Engineer: The target is the RelE/StbE replicon stabilization toxin from Archaeoglobaceae: MKIYLDRDAAKQVKKLKEDERSRILRRIKALEVDPFLGKKLKGRENTYSLRVGKFRAIYEIHADRDEIWVLKIDLRSRVYDRI

The starting nanobody, numbered sequentially along its chain: DVQLVESGGGLVQAGGSLRLSCAASGFTFSDAVMYWGRQAPGKGREWVSGIDWDGGETAYASSVKGRFTISRDNAKNTLYLQMNNLKPEDTALYYCVKAIGYWLYLFSDFEDYGYWGQGTQVTVSS

Structure prediction before any mutation:
């Protein structure tokens, strides 16, 4: 499957330190071989969460186009300060 | 209908320089990540360089880093590749590419990636 980063994900990857960026991109590349490496998100069609250290990558599988879209990179916060 | 028209190729001696241009239409150029790709005779398509939508970040294949410079003029909908210190191994058909996604580098093979122009030939003689 071909892997694409959406604009939000690309912006967030650009802001990461080099070692964090390399680690995330390597884990995202693994989806090329195993698209179901992440955990499926309930309530959303074909949407998955891939854990990468203190981050998670949210991605969609579009099997009809043979494509994976990484939508965003989130901090895996233990603090519930998100709205 | 994405349209990409490359120009500026030609025959040049080793050590020489060329500047490639790509005129883009049929999409919002300033929203797109753009690549230069190339295909040497008998070889697959190779990613050469990428530039983000506003030109704020660029990326290069290791084989061209320090010799090639990608740039864009969003007011003219034009992508450029300045090629200096050209070598015979740079001989290829050079393509302007509109990325589908928003990352400067590729995760997979370049051959099926994005929307491609017709190419402009660069030939470097020894």
């Amino acid at each position: 499957m071909k892997i694409y980063l959406d604009r939000d994900a690309a912006k967030q990857v650009k802001k990461l330190k080099e070692d964090e960026r390399s680690r995330i991109l390597r884990r995202i590349k693994a989806l090329e071989v195993d698209p179901f490496l992440g955990k499926k998100l309930k309530g959303r069609e074909n949407t998955y969460s891939l854990r990468v250290g203190k981050f998670r990558a949210i991605y969609e599988i579009h099997a009809d186009r043979d494509e994976i879209w990484v939508l965003k990179i989130d901090l895996r916060s233990r603090v519930y300060d998100r709205i | 209908d994405v349209q990409l028209v490359e120009s500026g190729g030609g025959l040049v001696q080793a050590g020489g320089s060329l500047r490639l241009s790509c005129a883009a239409s049929g999409f919002t150029f300033s929203d797109a990540v753009m690549y230069w790709g190339r295909q040497a005779p008998g070889k697959g398509r190779e990613w050469v360089s990428g530039i983000d939508w506003d030109g704020g970040e660029t990326a290069y294949a290791s084989s061209v880093k320090g010799r090639f410079t990608i740039s864009r003029d969003n007011a003219k909908n034009t992508l450029y590749l300045q090629m200096n210190n050209l070598k015979p191994e740079d001989t290829a058909l050079y393509y302007c590419v509109k990325a589908i996604g928003y990352w400067l580098y590729l995760f997979s093979d370049f051959e099926d990636y994005g929307y491609w122009g017709q190419g402009t030939q660069v030939t470097v003689s020894s």

Analyst: Every structure and outcome here is a model's prediction, not an experimental measurement.

Engineer: Does the Y102R, S108R mutant gain or lose affinity?

Analyst: It is predicted to lose a great deal. In the binder's CDR3, Tyr102 forms a backbone-to-backbone hydrogen bond with target Leu5 and lies along Leu5, Asp6 and Arg7, while binder Ser108 only grazes the surface. The mutant has no reliable pose. Arginines may be repelled near target Arg7 and Lys2. The starting design remains the reference.

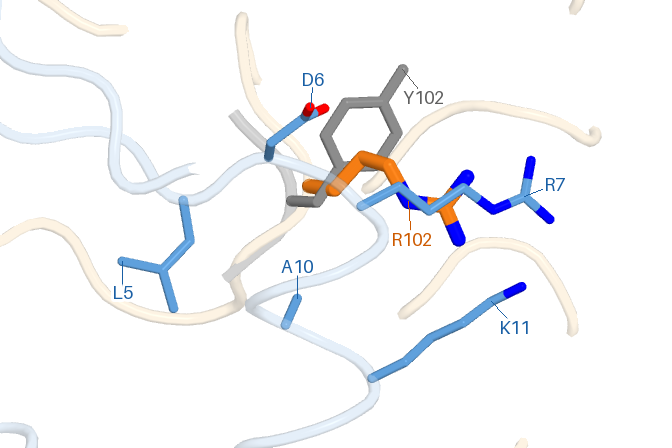
Y102R overlaid on the reference pose near target Leu5, Asp6 and Arg7, with the old side chain gray, the new one orange and target residues blue. These views use one predicted model apiece and draw its polar contacts as dashes; the discussion ignores those that don't recur across predictions.

Engineer: What is the net effect of F107L with Y113S?

Analyst: A predicted gain in binding, making this the reference. Binder Phe107 rests against target Ile3, Leu5, Leu25, Ile28 and Lys29; leucine keeps Ile3, Leu5 and the backbone hydrogen bond to Lys29. Binder Ser113 gives up the tyrosine's hydrogen bond to the target's Ile3 backbone. These reduced contacts don't explain the gain.

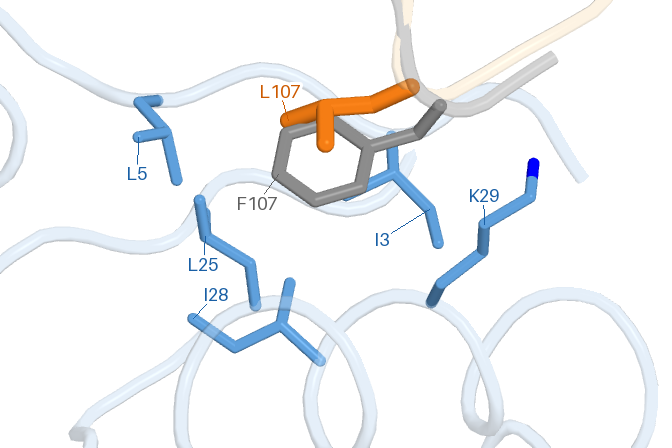
F107L beside target Ile3, Leu5, Leu25, Ile28 and Lys29.

Engineer: What verdict would you give G101F with Y102T?

Analyst: Unfavourable; predicted binding falls sharply. Binder Gly101 sits close to target Tyr4, Leu5 and Trp69, where phenylalanine may not fit, and threonine may cover less of the target than binder Tyr102 does. The mutant cannot be placed confidently, so both ideas are conjecture.

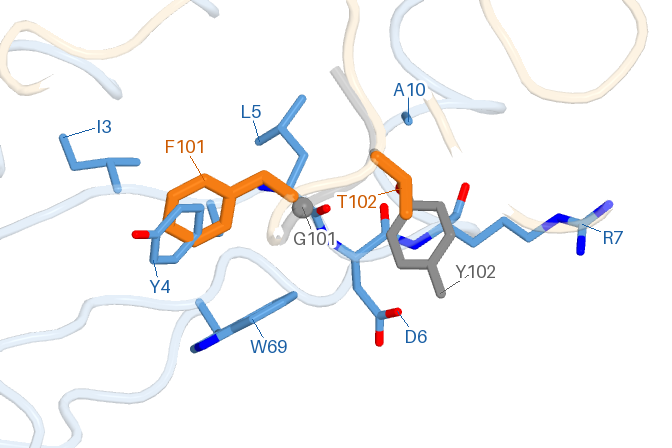
G101F and Y102T overlaid on the reference pose near target Tyr4, Leu5, Arg7 and Trp69.

Engineer: Does D54W with G55D raise or lower affinity?

Analyst: It raises predicted affinity, and both replacements enter the reference. Neither original CDR2 residue touches the target steadily. Now binder Trp54 lies against target Lys11, Lys14 and Lys15, while binder Asp55 and Glu57 gain salt bridges to Lys14. Lysines plausibly suit both changes, offering hydrocarbon stems to the ring and charged tips to the acid.

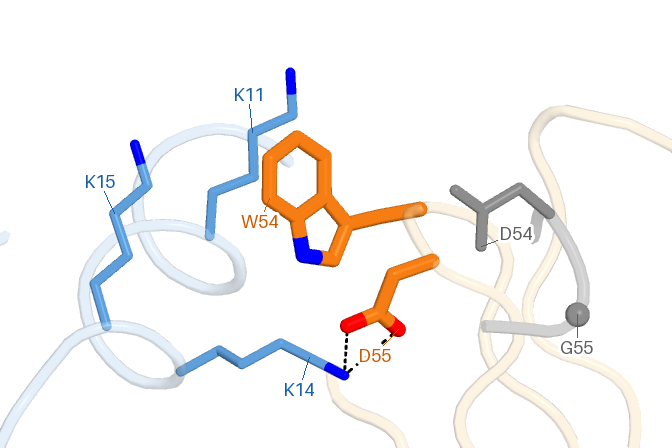
D54W and G55D near target Lys11, Lys14 and Lys15, with the old binder overlaid on the new pose.

Engineer: What is the net effect of adding Y102Q and W103L?

Analyst: A large predicted loss. Binder Trp103 spans target Leu5, Ala10, Val13, Lys14, Arg21 and Leu25, whereas leucine reaches only Leu5 and Ala10. Binder Gln102 keeps the backbone hydrogen bond but loses packing against target Leu5 and Trp69. The missing aromatic surface probably matters, though either replacement could be responsible.

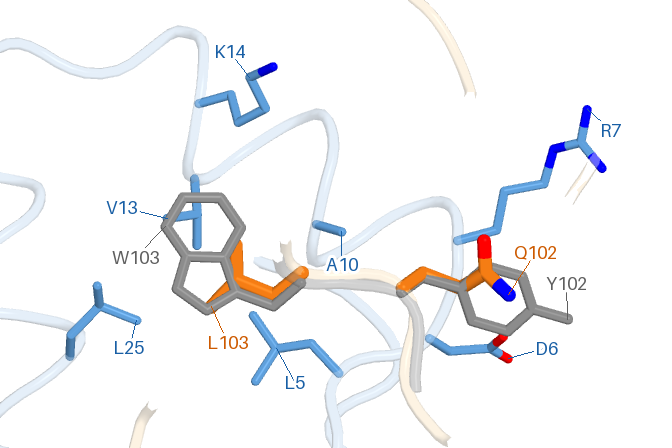
Y102Q and W103L among target Leu5, Arg7, Ala10, Val13 and Leu25.

Engineer: And your verdict on D31R with D112E?

Analyst: Strongly unfavourable for modelled binding. Binder Asp31, in CDR1, forms a salt bridge with target Arg7, and binder Asp112 touches target Lys2 and makes a backbone hydrogen bond to Tyr4. Neither new residue holds a steady contact. Reversing the charge that faces an arginine is a likely cost.

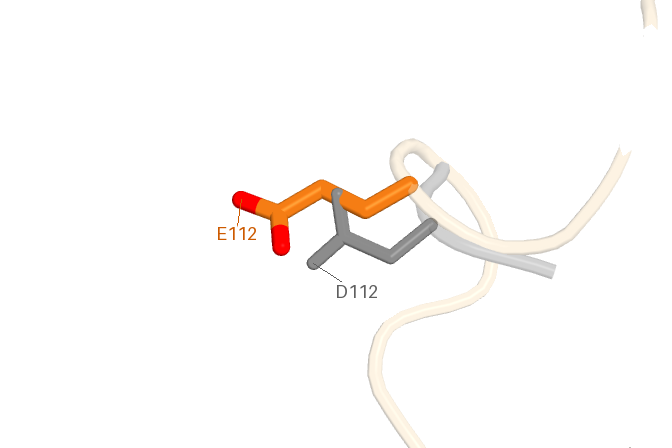
D112E, with the old binder overlaid on the new pose and no target residue near enough to draw.

Engineer: Does the F29D, W103F mutant gain or lose affinity?

Analyst: It is expected to lose heavily. Binder Asp29 adds a salt bridge to target Arg7, but binder Phe103 retains only target Leu5, Val13 and Leu25, and CDR2 packing also thins. Together with the leucine mutant, this suggests that position 103 needs tryptophan's larger ring system, although neither mutant isolates it.

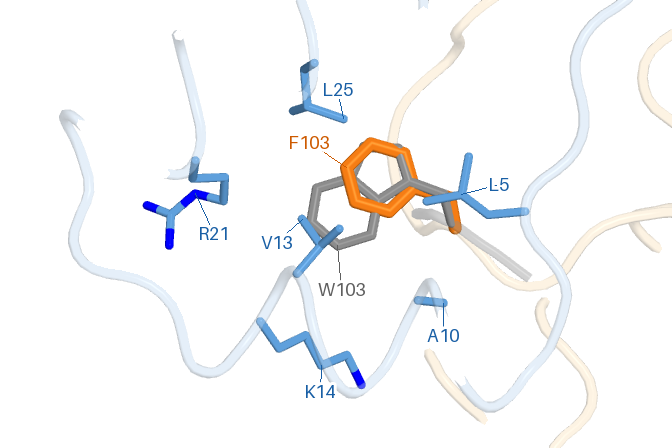
W103F among target Leu5, Ala10, Val13, Lys14, Arg21 and Leu25.

Engineer: What do W54D and I100N do to binding overall?

Analyst: They give a net predicted loss. Binder Asp54 trades broad lysine packing for a salt bridge with target Lys14. Binder Ile100 nestles against target Tyr4 and Trp69; asparagine hydrogen-bonds to Tyr4 but lets go of Trp69. The new polar contacts apparently don't repay the lost nonpolar ones.

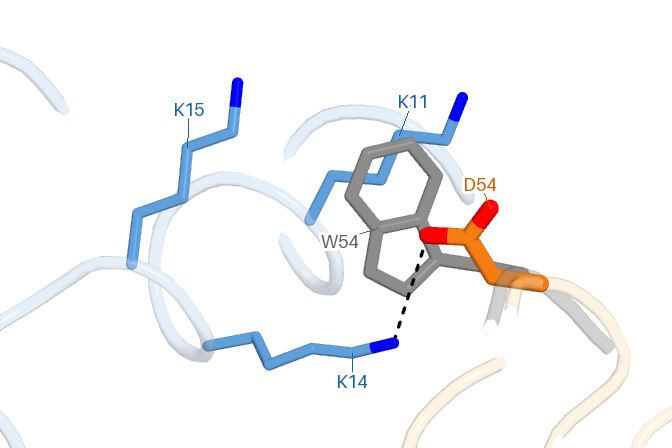
W54D beside target Lys11, Lys14 and Lys15.

Engineer: How would you judge D31N with W53Y?

Analyst: Unfavourable; computed binding goes down. The binder's neutral Asn31 cannot keep the salt bridge and only brushes target Arg7. Binder Tyr53 still meets Arg7 but loses the tryptophan's contact with target Lys11. The missing charge is a plausible cause, echoing the D31R mutant.

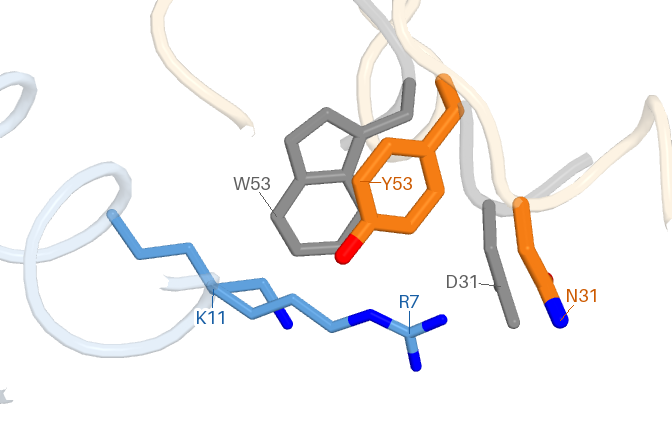
D31N and W53Y beside target Arg7 and Lys11.

Engineer: Is affinity gained or lost with W53Q and Y102V?

Analyst: Much is lost in the prediction. In the reference, binder Trp53 and Tyr102 both lean on target Arg7, but the mutant has no dependable pose to compare. Valine, branched and short like threonine, may be a poor substitute for the ring at 102.

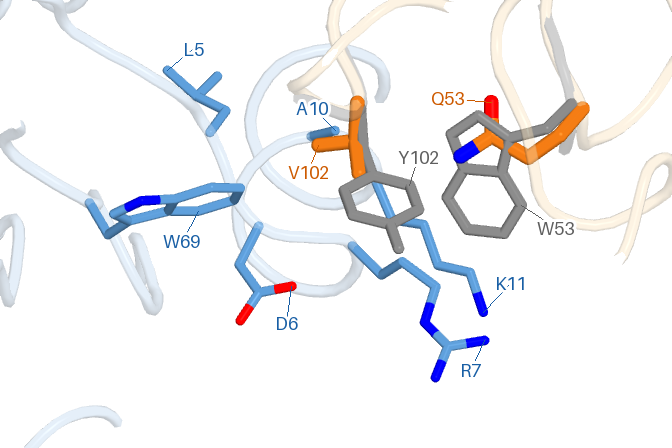
W53Q and Y102V overlaid on the reference pose near target Leu5, Arg7, Lys11 and Trp69.

Engineer: What is the net effect of D52Y with W54S?

Analyst: A steep loss in expected binding. These replacements remove the binder's Asp52, which pairs with target Lys14, and the ring covering the target's lysine cluster. The mutant's placement is uncertain, so I can only infer that CDR2 loses its hold on that helix.

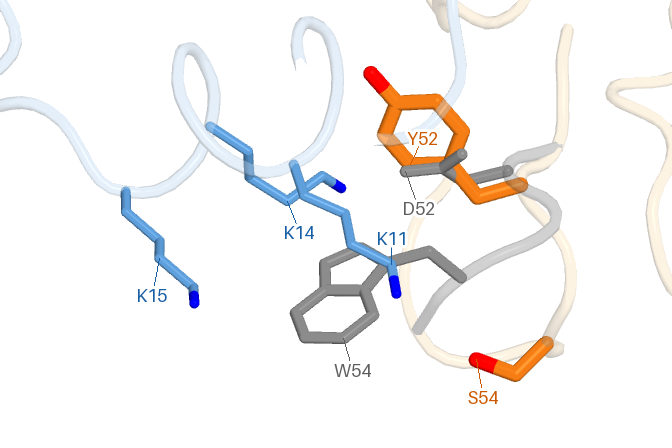
D52Y and W54S overlaid on the reference pose near target Lys11, Lys14 and Lys15.

Engineer: What verdict does W53L with L106P get?

Analyst: Favourable; predicted binding goes up, and this becomes the reference. Binder Leu53 merely skims target Arg7, where tryptophan covers Arg7 and Lys11, and position 106 makes no steady contact either way. Elsewhere, binder Trp54 gains target Ala10 and binder Glu57 bridges to target Arg21, though binder Tyr102 sheds some packing. The benefit may be indirect, with the smaller residue letting CDR2 settle or proline stiffening CDR3.

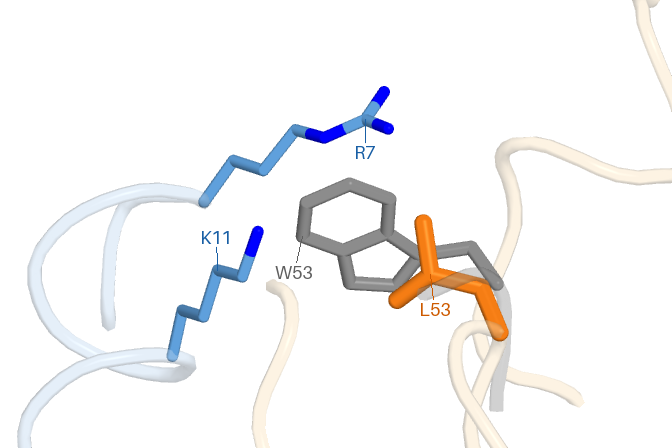
W53L beside target Arg7 and Lys11.

Engineer: Does the L53I, Y105N mutant gain or lose affinity?

Analyst: Neither; predicted affinity is about the same, so the reference stays. Binder Ile53 sits more fully against target Arg7, while position 105 remains peripheral. Contacts with target Lys2 and Tyr4 pass from binder Asp112 to Ser113, perhaps an even exchange.

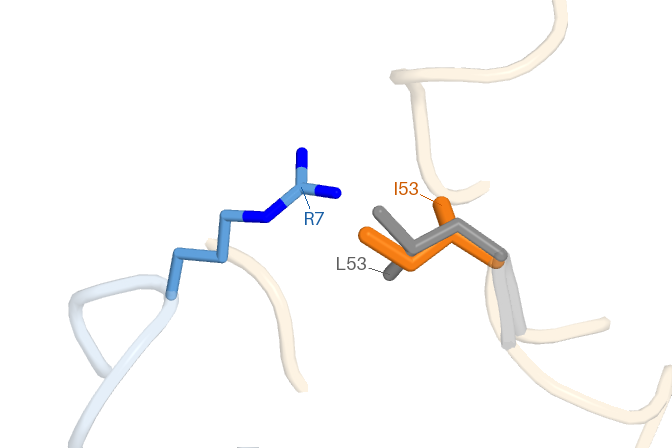
L53I beside target Arg7.

Engineer: What is the net result of Y102R with S108N?

Analyst: A large loss in modelled binding. In this reference, binder Ser108 fits against target Lys2, Ile3 and Glu32 and hydrogen-bonds to the Ile3 backbone. No trustworthy pose emerges for the mutant. Asparagine may crowd that spot, and arginine at 102 would again bring positive charge near target Arg7.

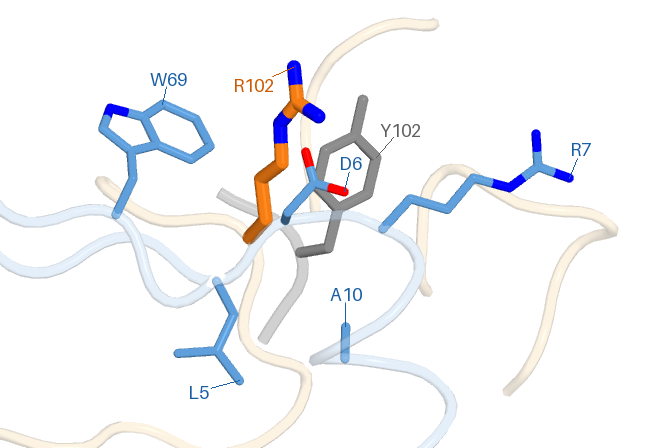
Y102R near target Leu5, Asp6, Arg7, Ala10 and Trp69.

Engineer: Your verdict on D31N with D52N?

Analyst: Very unfavourable; expected binding drops far. The binder's aspartates pair with target Arg7 and Lys14, respectively, and the mutant has no convincing docked arrangement. Since asparagine keeps roughly the same shape, charge is probably what matters at one or both positions.

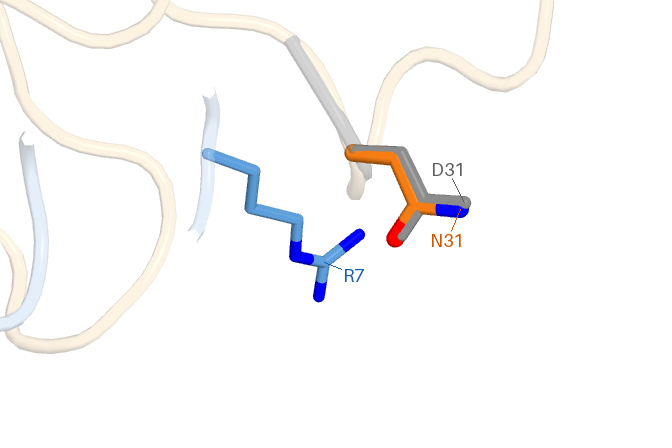
D31N overlaid on the reference pose near target Arg7.

Engineer: Does D52Y with S113T gain or lose affinity?

Analyst: It is predicted to lose a lot. Binder Tyr52 touches target Lys14 without the salt bridge, and position 113 stays marginal. Binder Asp31 also loses its bridge to target Arg7, and binder Trp54 leaves target Ala10 and Lys11. A bulky neutral residue at 52 may disturb the surrounding interface.

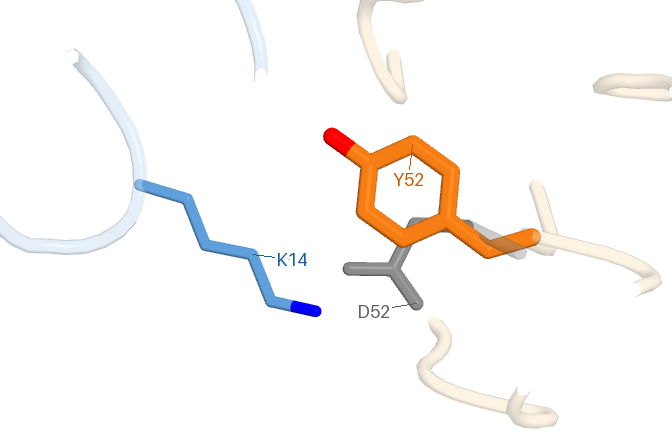
D52Y beside target Lys14.

Engineer: Which design is best overall?

Analyst: The one carrying W53L, D54W, G55D, L106P, F107L and Y113S. It is predicted to bind far better than the start, with a confidently modelled interface: DVQLVESGGGLVQAGGSLRLSCAASGFTFSDAVMYWGRQAPGKGREWVSGIDLWDGETAYASSVKGRFTISRDNAKNTLYLQMNNLKPEDTALYYCVKAIGYWLYPLSDFEDSGYWGQGTQVTVSS

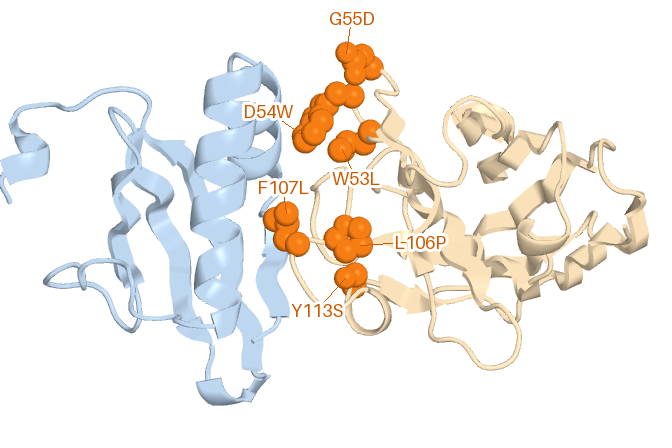
The final complex, with the target pale blue, the binder pale orange and side chains that differ from the start as orange spheres.

Engineer: What does this target want from a binder?

Analyst: The predictions favour acids facing its basic helices: binder Asp31 for target Arg7, and binder Asp52, Asp55 and Glu57 around target Lys14, with the glutamate also reaching target Arg21. They favour tryptophan at binder position 54, over the lysines, and at 103, across the patch around target Val13 and Leu25.

Along the target's strands, they favour the binder's aliphatic Ile100 and Leu107 for packing, plus Tyr102, a small Ser108 and Asp112 for hydrogen bonds involving the backbone. Binder positions 53, 107 and 113 need not be aromatic.

They argue against removing the negative charge at 31 or 52, shrinking Trp54 or Trp103, or replacing Tyr102. Because the replacements come in pairs, each single-position preference remains an inference.